Scientist: What surface does the binder cover on this target, the archaeal 50S ribosomal protein L18e?

Colleague: A patch of helices, strands and loops, with nonpolar side chains flanked by lysines and arginines. The second and third helices of a 93-residue minibinder lie across it. All the structures and binding outcomes here come from computation, not measurement.

Scientist: The target sequence is MEKMKHGPENIQTLKLVTKLNKKKGLWRRVSEILCASRRRRPEMNVGRLARVTKAGDIAVLPGKLLSGGEIGHAVTIGCMGASAAAKKKVEAAKGKVVALAVLFEKHADGKGVRLLK

The starting binder is HHMTREELEKLSDKELEKELDKVEDEAQMEILAMQFKLVKKGSKEAVAAAEKLSDVGSAFQERADELEKSGDREGMIELIEVMMEMIDFLKAQ

Here is the predicted structure of the unmutated complex.
Amino acid sequence: MEKMKHGPENIQTLKLVTKLNKKKGLWRRVSEILCASRRRRPEMNVGRLARVTKAGDIAVLPGKLLSGGEIGHAVTIGCMGASAAAKKKVEAAKGKVVALAVLFEKHADGKGVRLLK
Amino acid sequence: HHMTREELEKLSDKELEKELDKVEDEAQMEILAMQFKLVKKGSKEAVAAAEKLSDVGSAFQERADELEKSGDREGMIELIEVMMEMIDFLKAQ
Repeated sequence: MEKMKHGPENIQTLKLVTKLNKKKGLWRRVSEILCASRRRRPEMNVGRLARVTKAGDIAVLPGKLLSGGEIGHAVTIGCMGASAAAKKKVEAAKGKVVALAVLFEKHADGKGVRLLK
Repeated sequence: HHMTREELEKLSDKELEKELDKVEDEAQMEILAMQFKLVKKGSKEAVAAAEKLSDVGSAFQERADELEKSGDREGMIELIEVMMEMIDFLKAQ
């Protein structure tokens, strides 16, 4: 993806970045990833999600959740997108896949939220 | 600012793939911005709409990946047009 050089034409992106940059820690780092990784936002398979999390974890992935592998414990994950198969696997393990905005509104201070890359 | 269908049809395969990526990125960013607006309103209906937008964004990504893999020019043009309409719709909200 192109770098974020279309400032005025990308007013919605600028507003989002400004909002997230006002936070300290987690959501500021999420904002940096969204701005810096224009064409290479992180992608993570469900199998890797399972290896890096524990039951009850709350995680944010500023990118795409893919369906490869399996997960056997409950994780609440906020991401930009998830394949239908990935969403089903997370839900079958009693977890949830939510929009980034939903996770942000519930956990704006970032406490207890893991940033995945 | 949209390319017309005539302009899209004149692009090389590589230029068309670049345009597809550009438009998809713009659509994802507009979807994301709208989701933050909706969730801030806080109602169950607004949150459900934000989650529906995630499904739309995921479908765009999946379809774009399929089209780039197959090299289907007509499909790429159609997806670009659909995403441009979504971008215009979201900007008007």

Each round mutates the best design so far, the parent. The first is Q35E/K40E. Binder Gln35 grazes target Ala99 and Ala101, and Lys40 sits near target Lys19. What happens?

Colleague: Predicted affinity increases, and this becomes the parent. Glu40 forms a salt bridge with Lys19, while Glu35 only brushes target residues 99 to 101. Turning repulsion into attraction is a plausible reason, though neither mutation is tested alone.

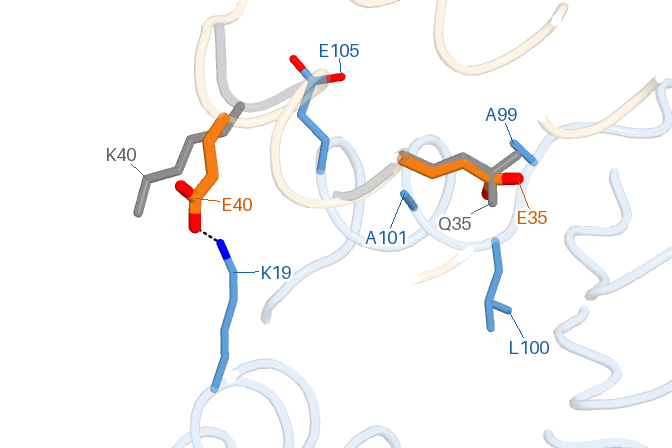
Q35E/K40E near target Lys19 and Ala99 to Ala101, with old side chains gray, new ones orange and target residues blue. Here and below, any dashes link polar atoms that lie close in one sampled model; a bond that most other predictions lack is treated as absent in the text.

Scientist: What about V39F/Q61E? Binder Val39 rests against target Ala101, Val102 and Glu105, and Gln61 against target Lys64.

Colleague: The variant is expected to be a much weaker binder, with no reliable placement on the target. Phenylalanine may be too large for the valine's space, but either mutation could be responsible.

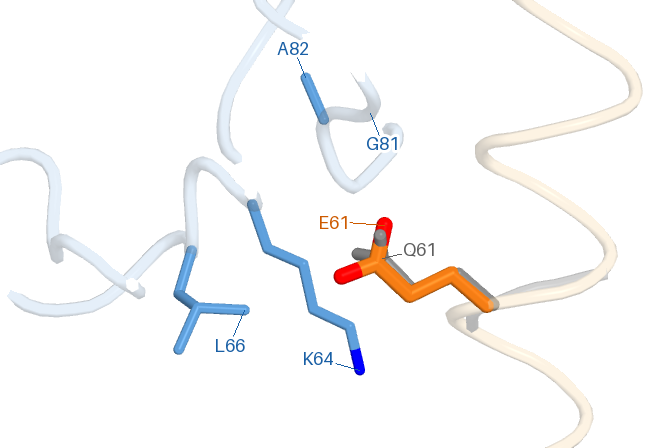
Q61E overlaid on the parent's pose, near target Lys64 and Leu66.

Scientist: Next is Q28M/D55N. Binder Gln28 just reaches target Met80, and Asp55 has a salt bridge to target Lys87.

Colleague: This is expected to be a stronger binder, so both mutations carry forward. Met28 packs against Met80, and Asn55 hydrogen-bonds to Lys87. Binder Glu26 also ends up near the like-charged target Glu9. Better nonpolar packing may outweigh the lost salt bridge, though the two contributions can't be separated.

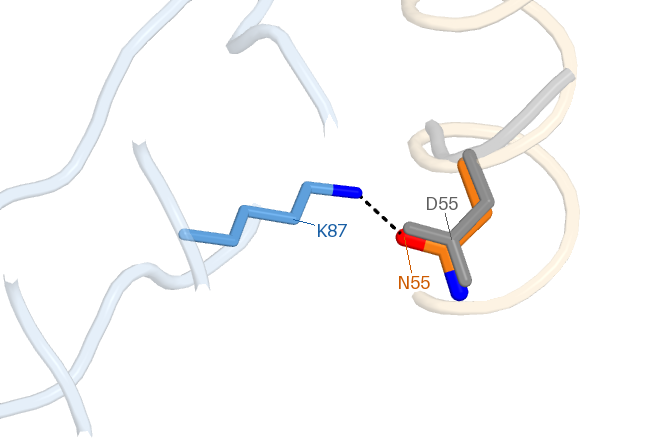
D55N beside target Lys87.

Scientist: And F36Y? Binder Phe36, on the second helix, nestles among target Leu16, Leu20, Leu100, Ala101 and Phe104.

Colleague: Predicted affinity decreases sharply, and no trustworthy complex emerges. Tyrosine adds only a hydroxyl, but this nonpolar pocket probably offers it neither room nor a hydrogen-bond partner.

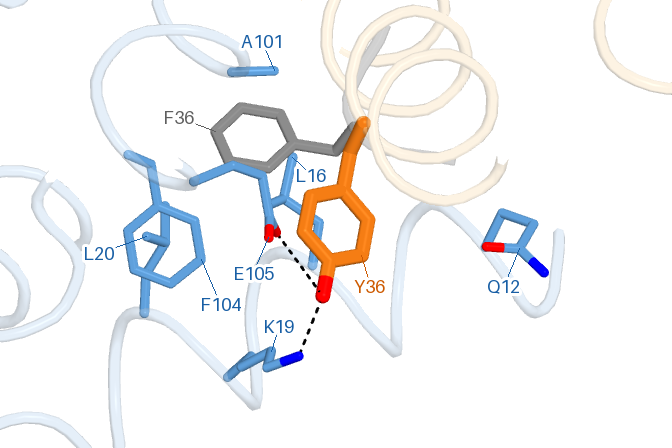
F36Y among target Leu16, Leu20, Ala101 and Phe104.

Scientist: How does A33V fare? Binder Ala33 lies against target Gln12.

Colleague: Predicted affinity is essentially unchanged, so the parent stays. Val33 touches both Gln12 and Thr13, and binder Glu26 no longer sits near target Glu9. There seems to be room for valine, but little to gain against these polar neighbors.

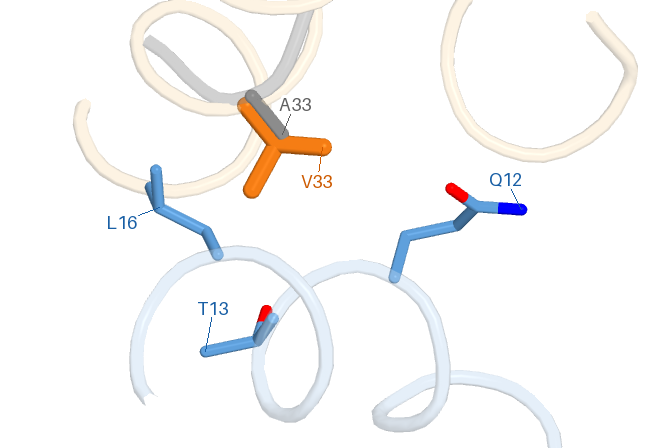
A33V beside target Gln12, Thr13 and Leu16.

Scientist: Now D25Y/E35I. Binder Asp25 leans on target Arg38 and pairs with Arg41, while Glu35 skims target residues 99 to 101.

Colleague: A far weaker binder is expected, and its position is uncertain. Tyrosine cannot keep the salt bridge to Arg41, which may matter, although Ile35 could also be costly.

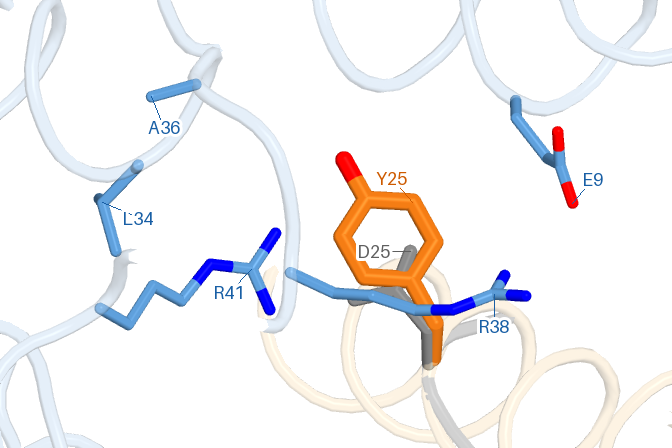
D25Y overlaid on the parent's pose, near target Arg38 and Arg41.

Scientist: What does F36Y/E62R do? Binder Phe36 fills its nonpolar pocket, and Glu62 touches target Ser83 and hydrogen-bonds to the backbone of Ala84.

Colleague: It brings a large decrease in predicted affinity, with no dependable binding mode. F36Y does that alone, so we learn little about Arg62.

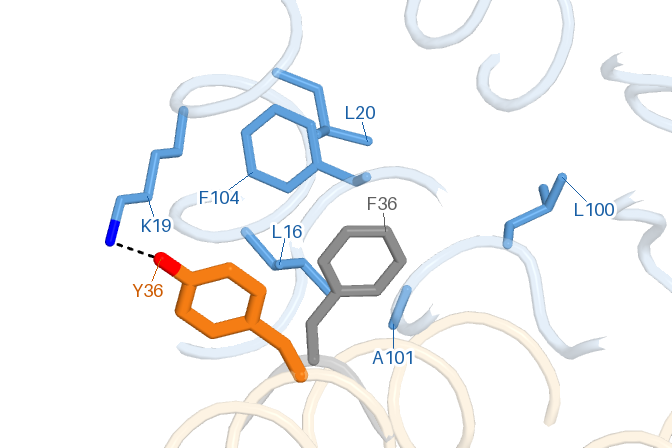
F36Y surrounded by target Leu16, Leu20, Leu100 and Phe104.

Scientist: Then K22R/E35L. Binder Lys22 has no consistent target contact, and Glu35 has only its glancing ones.

Colleague: Again the expectation is a much weaker binder, without a settled pose. Lysine to arginine is a mild change, so I suspect Leu35, particularly after the pair containing Ile35. The contacts don't explain it.

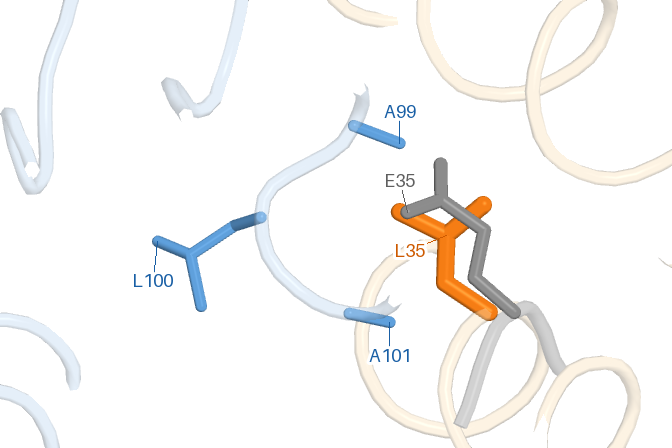
E35L near target Ala99, Leu100 and Ala101.

Scientist: And Q61E/D65P? On the binder's third helix, Gln61 lies against target Lys64, and Asp65 forms a salt bridge with it.

Colleague: Predicted affinity decreases steeply, and the complex is poorly defined. Proline removes that charge pair and probably distorts the helix. However, Q61E has now appeared in two heavy losses, so it may contribute.

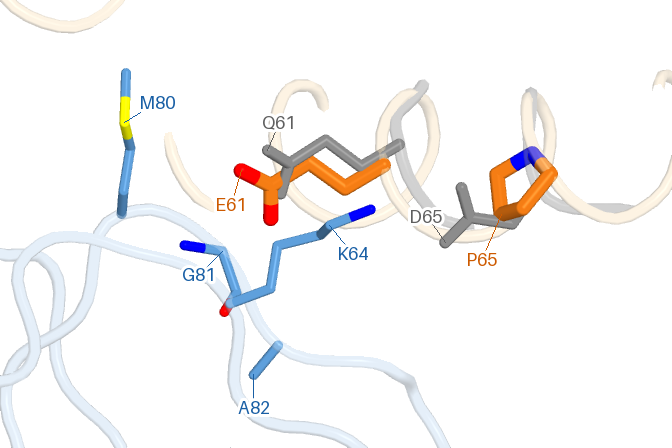
Q61E/D65P overlaid on the parent's pose, near target Lys64, Gly81 and Ala82.

Scientist: What about E26Y? Binder Glu26 sits close to target Glu9, negative beside negative.

Colleague: Expected binding is about the same, and the mutation isn't kept. Tyr26 removes the like-charge pairing but only grazes target His6. That repulsion was probably mild, perhaps screened by water.

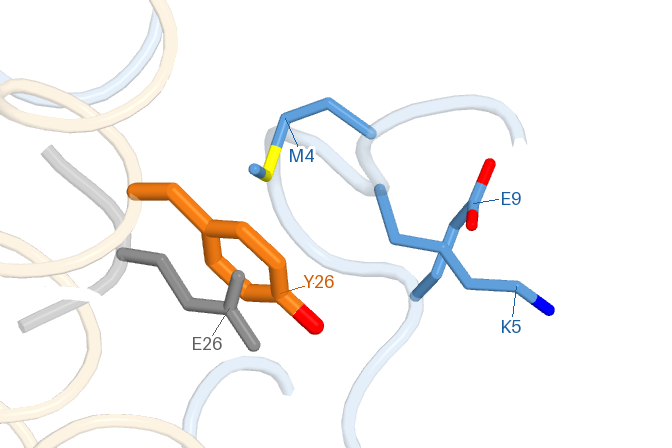
E26Y near target Met4, Lys5 and Glu9.

Scientist: Next is E35K alone. Binder Glu35 still just brushes target Ala99, Leu100 and Ala101.

Colleague: That is expected to be a far weaker binder, with no credible pose. So position 35 matters despite its light contacts. Glutamine and glutamate both permit a modelled complex, while the variants with lysine, leucine or isoleucine don't. It may need a particular polar shape, but the contacts leave that open.

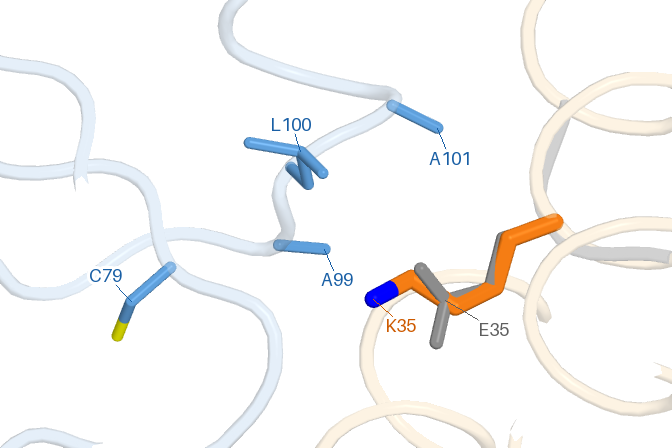
E35K overlaid on the parent's pose, near target Cys79 and Ala99 to Ala101.

Scientist: How about D21Q/S58W? Binder Asp21 lightly touches target Arg38, and Ser58 hydrogen-bonds to the backbone of target Ala82.

Colleague: Predicted affinity decreases greatly. Gln21 lies against target Arg39, and Trp58 keeps a backbone hydrogen bond while contacting Lys64 and Gly81 to Ser83. But binder Ser54 loses target Ala99, and Glu62 loses Ser83 and Ala84. The bulky ring may pry the third helix away, though losing Asp21's charge could also count.

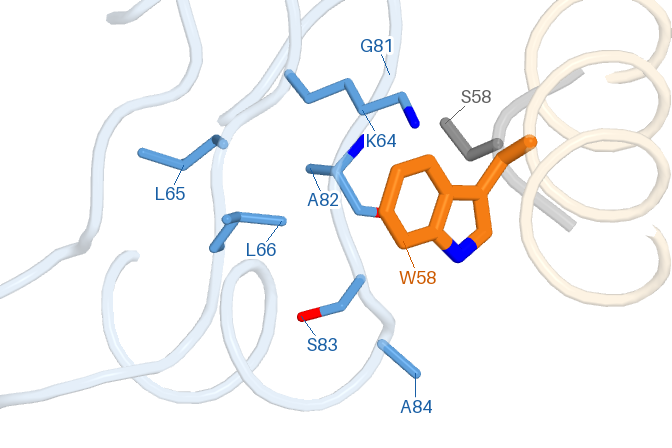
S58W near target Lys64 and Gly81 to Ala84.

Scientist: And S54F? Binder Ser54, on the third helix, sits against target Ala99.

Colleague: Predicted affinity increases, making this the parent. Phe54 spreads across target Cys79, Met80, Gly81, Val97, Val98 and Ala99. Binder Glu51 gives up its contact with Val102 and its hydrogen bond to the Ala99 backbone, and Glu26 is no longer near Glu9. The ring probably buries a nonpolar surface that serine was too small to cover.

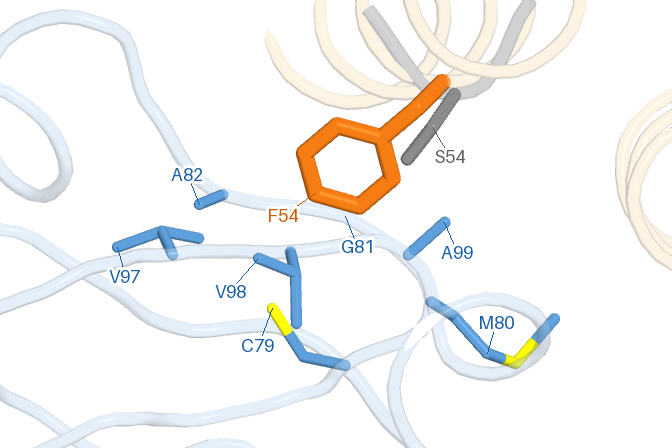
S54F beside target Cys79 to Gly81 and Val97 to Ala99.

Scientist: What does F54E do, replacing the ring that covers those two stretches of target?

Colleague: Expect a much weaker binder, one that can't be placed with confidence. Glutamate gives up the aromatic packing and would probably bury an unpaired charge, a cost the original serine avoided.

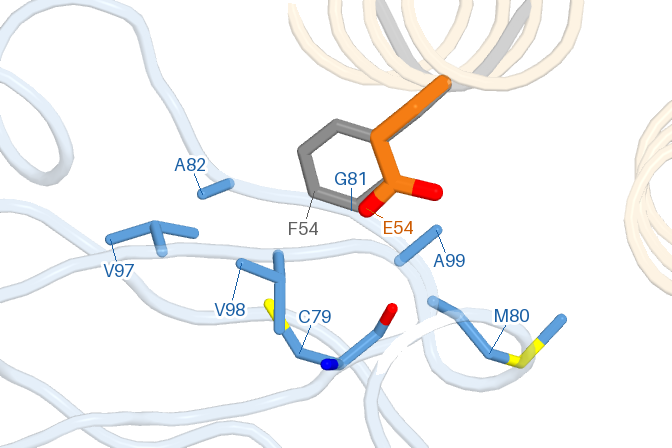
F54E overlaid on the parent's pose, near target Cys79, Met80 and Val97 to Ala99.

Scientist: Now D25K/F36I. Binder Asp25 engages target Arg38 and Arg41, and Phe36 occupies the pocket around target Leu16 and Phe104.

Colleague: There is a large decrease in predicted affinity. Ile36 reaches only target Lys19 and Ala101. Lys25 shifts to target Cys35, hydrogen-bonding to its backbone and that of Ala36, while binder Glu24 takes over the Arg41 salt bridge. Binder Leu32 loses target Leu34, and Glu62 loses Ser83 and Ala84. An underfilled pocket and a positive charge near arginines could both contribute.

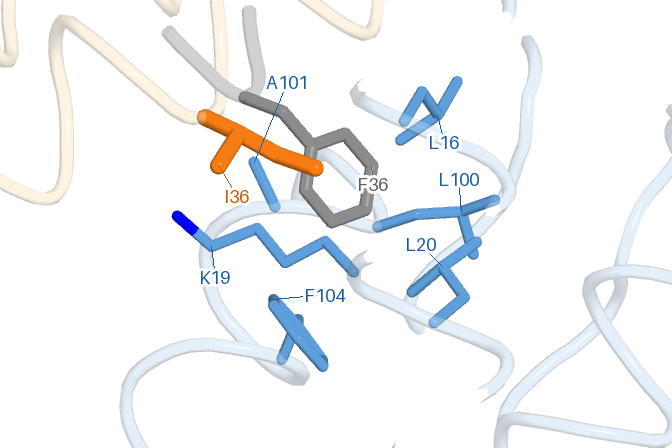
F36I near target Leu16, Lys19, Ala101 and Phe104.

Scientist: What about K37N? In this parent, binder Lys37 only skims target Gln12.

Colleague: Predicted affinity hardly moves, so lysine stays. Asn37 hydrogen-bonds to Gln12, but that bond may do little more than replace bonds to water.

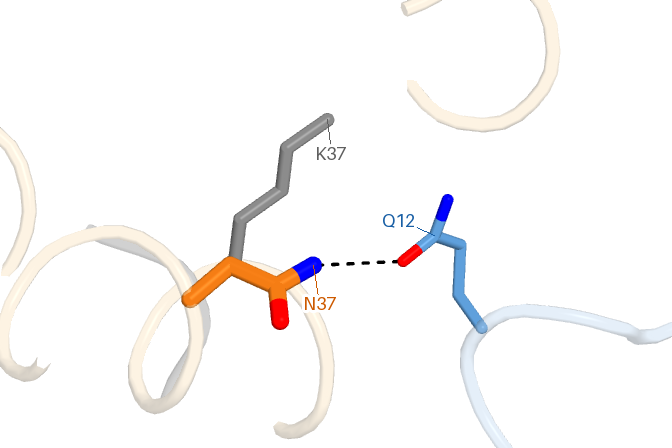
K37N beside target Gln12.

Scientist: And F36M/F54E? Binder Phe36 sits by target Leu16, Leu20 and Phe104, and Phe54 by target Met80 and Val97 to Ala99.

Colleague: The variant is expected to be a far weaker binder, with no convincing complex. F54E alone is enough for that, so methionine at 36 can't be judged.

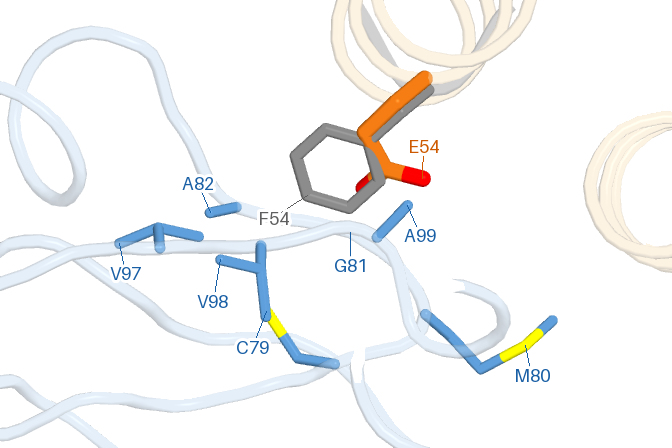
F54E near target Cys79, Met80 and Val97 to Ala99.

Scientist: Which design is best overall?

Colleague: The one carrying Q28M/Q35E/K40E/S54F/D55N. It has a confidently modelled interface and is expected to be a much stronger binder than the start. Its sequence is HHMTREELEKLSDKELEKELDKVEDEAMMEILAMEFKLVEKGSKEAVAAAEKLFNVGSAFQERADELEKSGDREGMIELIEVMMEMIDFLKAQ

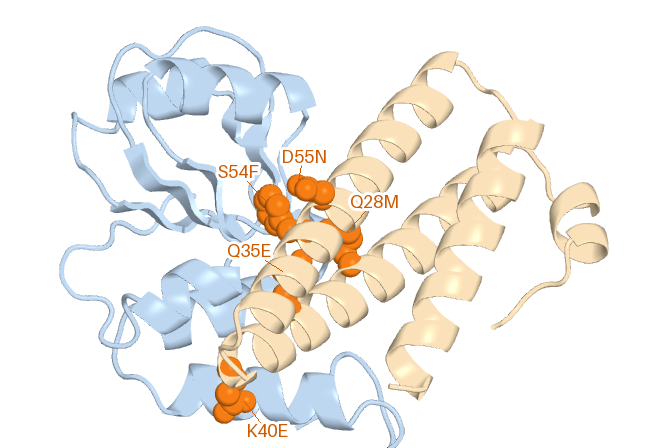
The final complex, with the target pale blue, the binder pale orange and side chains that differ from the start as orange spheres.

Scientist: So what does this target want from a binder?

Colleague: The predictions favor two aromatic anchors: binder Phe36 in the pocket of target Leu16, Leu20, Leu100, Ala101 and Phe104, and Phe54 over target residues 79 to 81 and 97 to 99. The binder's nonpolar Met28, Leu32 and Val39 add packing around them.

They also favor acids facing the target's positive charges. Binder Asp21 and Glu24 pair with Arg38, Asp25 with Arg41, Glu40 with Lys19, and Asp65 with Lys64. Binder Ser58 and Glu62 hydrogen-bond to the target backbone, and glutamate is retained at 35 despite its faint contacts.

The clearest things to avoid are tyrosine at binder position 36, glutamate at 54 and lysine at 35. Bulk at 39 or 58, loss of the acid at 25, leucine or isoleucine at 35, isoleucine at 36, glutamate at 61 and proline at 65 are also suspect, though seen only in paired mutations. The changes tried at 26, 33 and 37 make little predicted difference.